# Substitutions in a nanobody against a Bifidobacterium DNA-binding protein

The target is a DNA-binding protein from Bifidobacterium.

Target sequence: MATDMLPKYVRDISDRLDVLADTVRDVFDTIYVNEEEAMRFLGVGRDFFRRYYKPFCGLKQGNTMTYRKSELLARRERLRSELGGSRAVDSE

Starting nanobody, numbered sequentially: QVQLQESGGGLVQAGGSLRLSCAASGNTSGIDFMGWYRQAPGKEREFVAGIYEDIIDYADSVKGRFTISRDNAKNTVYLQMNSLKPEDTAVYYCAALDVDSDDWYWGQGTQVTVSS

The two are predicted to dock like this:
Amino acid sequence: MATDMLPKYVRDISDRLDVLADTVRDVFDTIYVNEEEAMRFLGVGRDFFRRYYKPFCGLKQGNTMTYRKSELLARRERLRSELGGSRAVDSE
Amino acid sequence: QVQLQESGGGLVQAGGSLRLSCAASGNTSGIDFMGWYRQAPGKEREFVAGIYEDIIDYADSVKGRFTISRDNAKNTVYLQMNSLKPEDTAVYYCAALDVDSDDWYWGQGTQVTVSS
């Protein structure tokens, strides 16, 4: 069996998966939520959100703060790395 | 009313360094956050680095290469950009936020161009 060659149909499937992954990433990058939705999505309380997320993720659109889901998740991963992986509790 | 003035942009070769500065003036008493966003042609503005009180954050694409610092006595924030890549080419905007009022303030932007 030629282990160093990709059959045509395997390459075609891989190309389709790459396109799908790009499409999903593009959609995820365009999903915007308000502050309340962001808090629910992240599972964090208001004080923690406003201290650790809002300044680093928020973007004002008109009179409404909006948050891109991809940026909220990226911030959460950075924060988990800095805090040793702990999630904040709402009681702060 | 808060005014932000950026400086330090320019043209630099890949692997080079630049230092951006942003001075805040006016009624700065409510400003909790200062930081940097950037926008490349055809892209949305994206977070680069920021300071909120004792909390510092960096976008993953710049972590380890960029360093943000703040001089509270001068209401000035700095961005030291090292190991610059062509992908860092963008207009860099200084940003300030009053977290309680949701008032954002933006500078006019300074062009950073990184050539191969």

All structures and binding effects here are computed predictions, and experiments might show otherwise.

## Round 1: Asp57Glu

With Asp57Glu in CDR2, predicted binding is much weaker. The aspartate lies against target Phe56 and forms salt bridges with target Arg75 and Arg78, whereas the variant cannot be placed reliably. Glutamate keeps the charge, so its extra length is the likely problem.

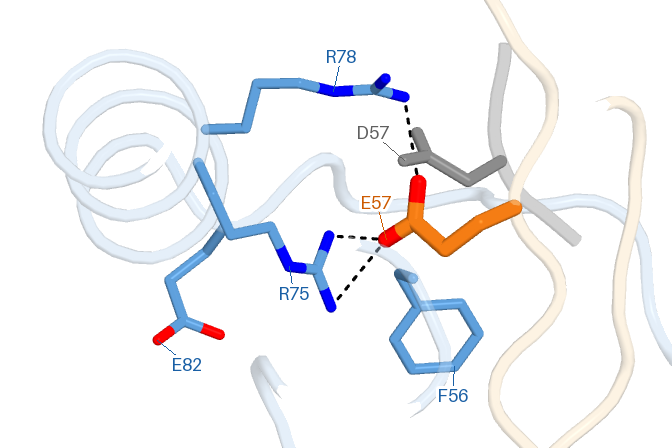
Asp57Glu near target Phe56, Arg75, Arg78 and Glu82, with the old side chain gray, the new one orange and target residues blue. The close-ups each come from a single predicted structure, whose polar contacts are dashed; the discussion ignores those that don't recur across predictions.

## Round 2: Tyr52Gln

Tyr52Gln in CDR2 is predicted to be highly damaging. The tyrosine rests against target Arg51, Pro55 and Phe56, and with glutamine no dependable complex emerges. A flexible amide probably cannot replace the ring's broad surface.

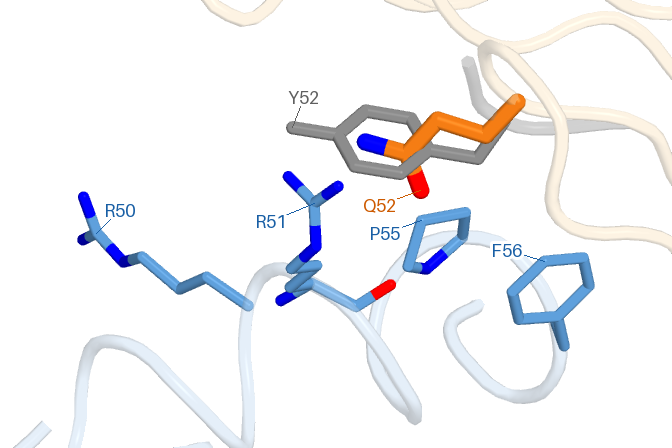
Tyr52Gln overlaid on the earlier pose, with target Arg50, Arg51, Pro55 and Phe56.

## Round 3: Leu97Phe

Leu97Phe in CDR3 weakens predicted binding. Leucine touches target Pro55, while phenylalanine leaves the binder's placement uncertain, perhaps because the rigid ring is too bulky here.

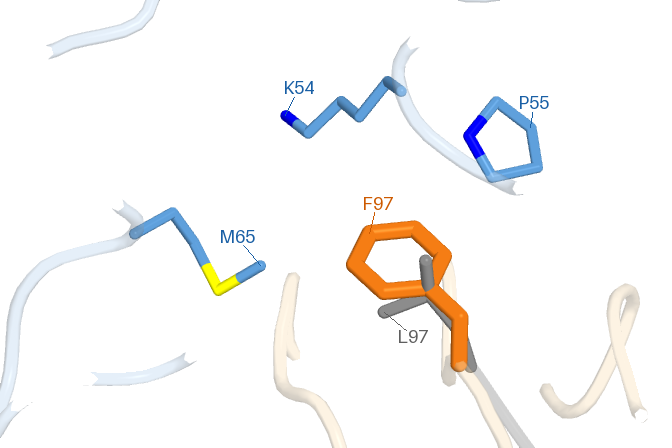
Leu97Phe with target Lys54, Pro55 and Met65.

## Round 4: Asp57Thr

Predicted binding is far weaker with Asp57Thr, and no convincing arrangement is found. Neutral threonine cannot form salt bridges with target Arg75 and Arg78. Together with round 1, this suggests that both charge and reach matter.

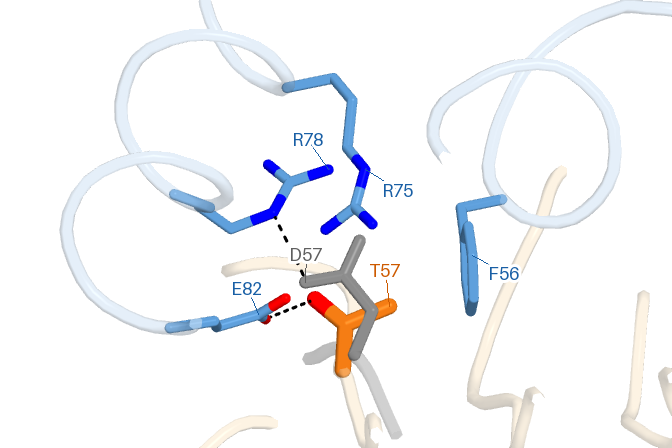
Asp57Thr with target Phe56, Arg75, Arg78 and Glu82.

## Round 5: Phe33Ile

Phe33Ile in CDR1 is predicted to be severely damaging. Phenylalanine sits against target Pro55 and Phe56, but the isoleucine variant has no settled position. Hydrophobicity alone seems insufficient where a flat aromatic face can meet these two rings.

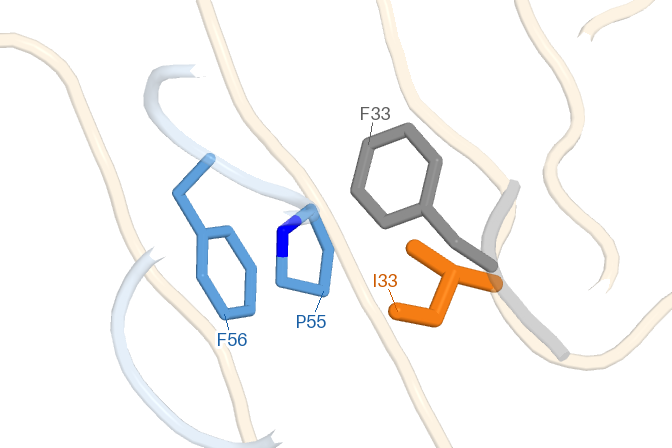
Phe33Ile overlaid on the earlier pose, with target Pro55 and Phe56.

## Round 6: Tyr52Ile

Tyr52Ile gives weaker predicted binding. Isoleucine still reaches target Arg51 and Phe56 but misses Pro55. Binder Tyr37 gains a hydrogen bond to that proline's backbone, apparently too little to offset the losses, which include binder Glu44's salt bridge to target Arg68 and binder Val99's backbone hydrogen bond to target Lys54. The starting nanobody remains the best design so far.

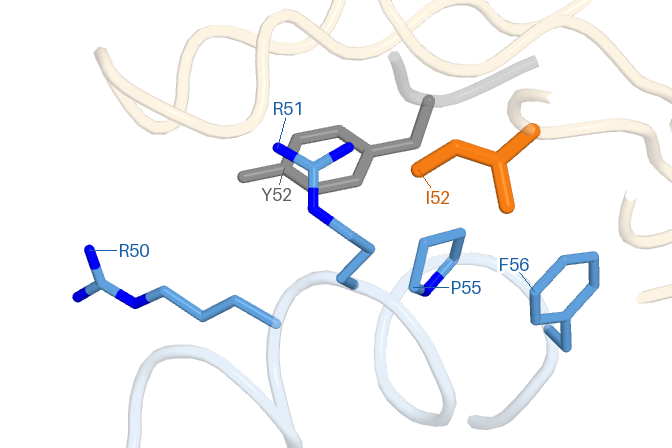
Tyr52Ile with target Arg50, Arg51, Pro55 and Phe56.

## Round 7: Ser29Phe + Ile55Val

Ser29Phe + Ile55Val is predicted to be advantageous, and both substitutions are carried forward. Position 29 in CDR1 has no consistent target contact before or after. In CDR2, valine keeps isoleucine's contacts with target Arg51, Tyr52 and Phe56. Binder Asp57 is no longer close to target Glu82, which may ease repulsion, but neither substitution can be credited alone.

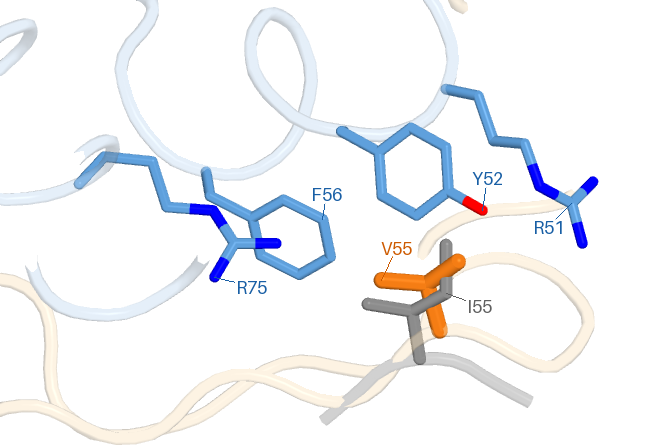
Ile55Val with target Arg51, Tyr52, Phe56 and Arg75.

## Round 8: Ile56Gly

Ile56Gly in CDR2 makes predicted binding much weaker than in the best design so far. Both residues only graze the target, so the effect is probably indirect, with glycine loosening the backbone. Binder Asp57 gains contact with target Arg78 but again approaches target Glu82, and binder Val99 and Asp102 lose backbone hydrogen bonds to the target.

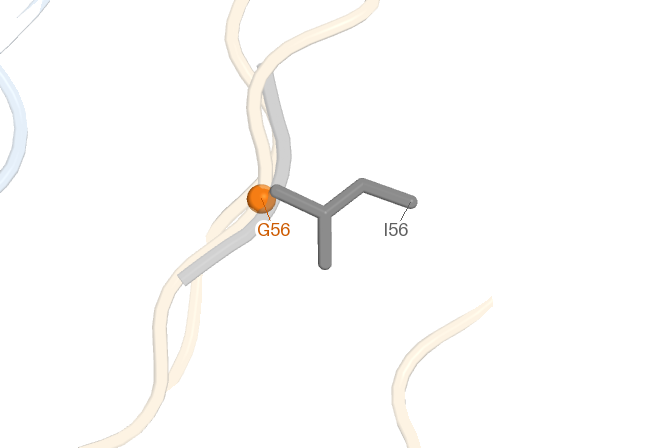
Ile56Gly, with no target residue near enough to be drawn.

## Round 9: Phe33Tyr

Predicted binding is stronger with Phe33Tyr, which joins the best design so far. Tyrosine preserves the aromatic contact with target Pro55 and Phe56. Elsewhere, binder Val99 gains a backbone hydrogen bond to target Arg50, and binder Asp102 no longer lies near the like charge of target Glu35. The added hydroxyl has no evident partner, so the benefit may be indirect.

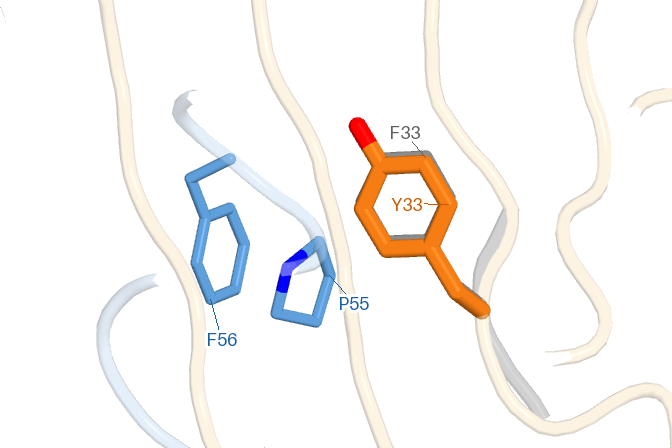
Phe33Tyr with target Pro55 and Phe56.

## Round 10: Tyr52Val

Tyr52Val is predicted to be very damaging, and the complex becomes ill-defined. Valine is probably too small to span target Arg51, Pro55 and Phe56. Like glutamine and isoleucine, it lacks tyrosine's ring.

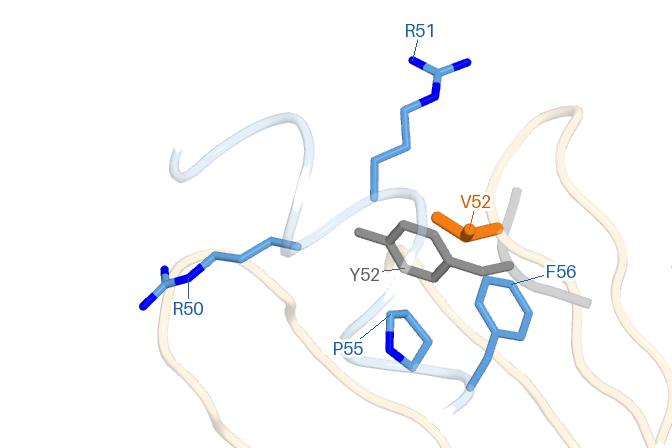
Tyr52Val with target Arg50, Arg51, Pro55 and Phe56.

## Round 11: Val55Thr

With Val55Thr, predicted binding is weaker. Threonine keeps contact with target Tyr52 and Phe56 but loses Arg51. Since it resembles valine in shape, its polarity may be what suits this aromatic patch less well.

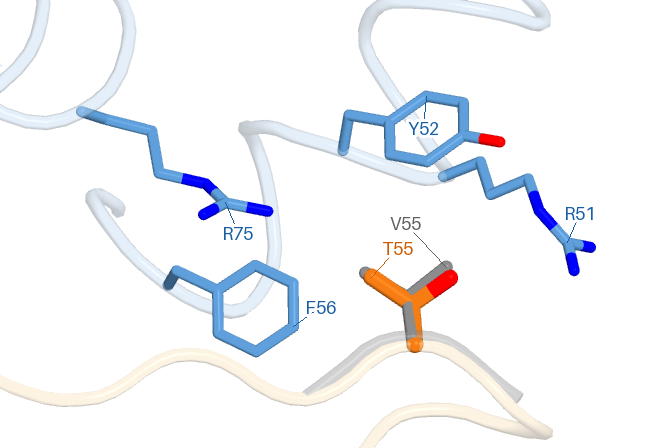
Val55Thr with target Arg51, Tyr52, Phe56 and Arg75.

## Round 12: Tyr33Phe + Gly50Phe

Tyr33Phe + Gly50Phe greatly weakens predicted binding. Beforehand, binder Tyr33 meets target Pro55 and Phe56, and Gly50 in CDR2 just brushes the latter. Afterwards, the binder has no reliable placement. Phe33 allowed a defined complex earlier, so crowding by the new ring at position 50 is the likelier cause of that disruption.

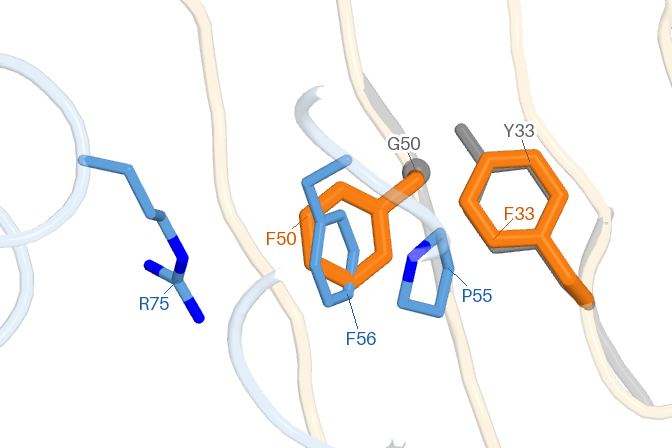
Tyr33Phe + Gly50Phe overlaid on the earlier pose, with target Pro55, Phe56 and Arg75.

## Round 13: Tyr58Asp

Tyr58Asp in CDR2 is predicted to be tolerated, changing little, and is not kept. The hydrogen bond to target Arg78 survives, plausibly because it involves backbone. The new charge lies near target Glu82 without apparent net cost.

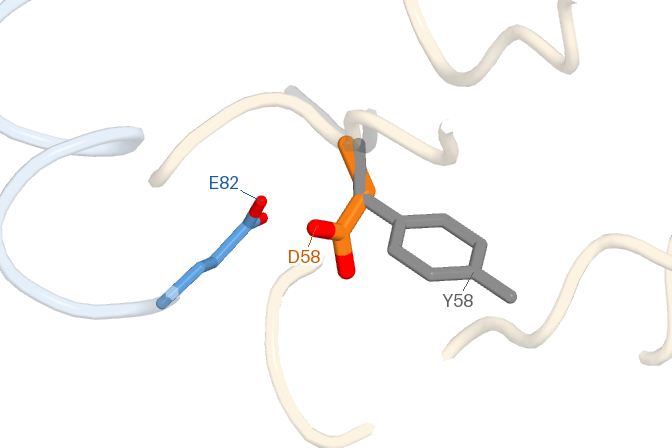
Tyr58Asp with target Glu82.

## Round 14: Tyr33Phe + Val55Ile

Predicted binding is much weaker after the double reversion Tyr33Phe + Val55Ile. Both positions keep their target partners, although binder Val99 loses its backbone hydrogen bond to target Arg50. This mirrors round 9, but the contacts do not explain so large a decline, and the share due to position 55 is not isolated.

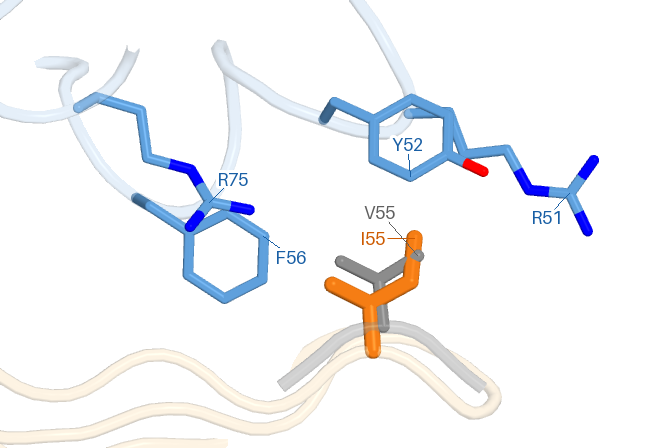
Val55Ile with target Arg51, Tyr52, Phe56 and Arg75.

## Round 15: Asp100Trp

Asp100Trp in CDR3 is predicted to be strongly damaging. The aspartate forms a salt bridge with target Arg50, whereas the variant finds no clear binding position. Lost charge and added bulk may both contribute.

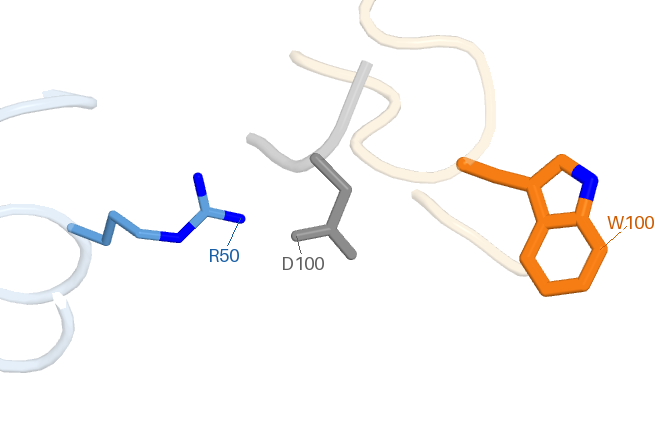
Asp100Trp overlaid on the earlier pose, with target Arg50.

## Round 16: Trp104Tyr

Trp104Tyr in CDR3 strengthens predicted binding and is retained. Tryptophan contacts target Lys60 and Met65, while tyrosine keeps only Lys60. Binder Leu97 shifts from target Pro55 to Met65, and binder Val99 takes up the proline contact. The smaller ring may let the loop settle more snugly.

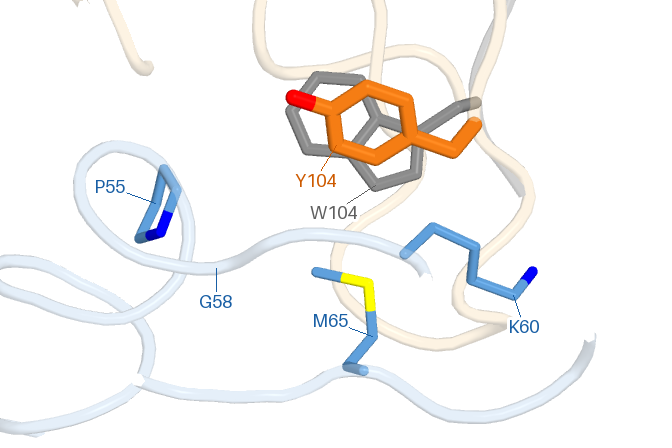
Trp104Tyr with target Pro55, Gly58, Lys60 and Met65.

## Ser29Phe + Phe33Tyr + Ile55Val + Trp104Tyr

The best design overall combines these four substitutions. Its predicted binding is much stronger than the starting nanobody's, with moderate confidence in the modelled interface.

Final sequence: QVQLQESGGGLVQAGGSLRLSCAASGNTFGIDYMGWYRQAPGKEREFVAGIYEDVIDYADSVKGRFTISRDNAKNTVYLQMNSLKPEDTAVYYCAALDVDSDDYYWGQGTQVTVSS

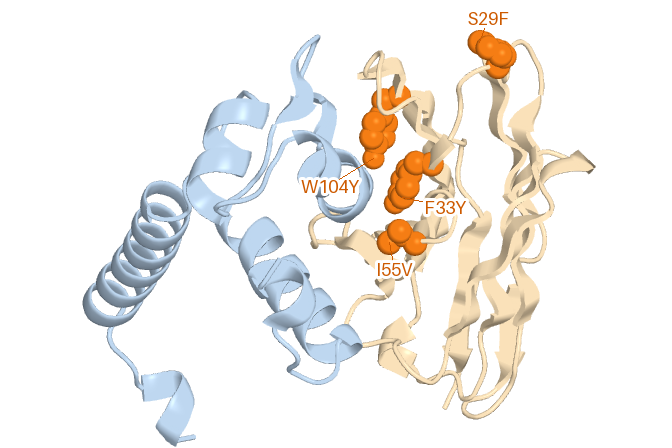
The final complex, with the target pale blue, the binder pale orange and side chains that differ from the start as orange spheres.

The predictions favor a binder that covers target Pro55 and Phe56 with aromatic rings, preferably tyrosines at binder positions 33 and 52, supported by framework Phe47. A small nonpolar residue suits binder position 55, where valine outperforms threonine. In CDR3, leucine is preferred to phenylalanine at 97, and tyrosine to tryptophan at 104.

Around this core, acidic side chains meet a basic target surface. Binder Asp57 pairs with target Arg75 and Arg78, and binder Asp100 with target Arg50. Further modelled salt bridges, untested by substitution, join binder Glu44 to target Arg68, binder Glu53 and Asp54 to target Arg51, and binder Asp102 to target Lys54.

On the binder, the predictions disfavor removing the rings at 33 or 52, lengthening or neutralizing Asp57, placing glycine at 56, and introducing bulky aromatics at 50 or 100.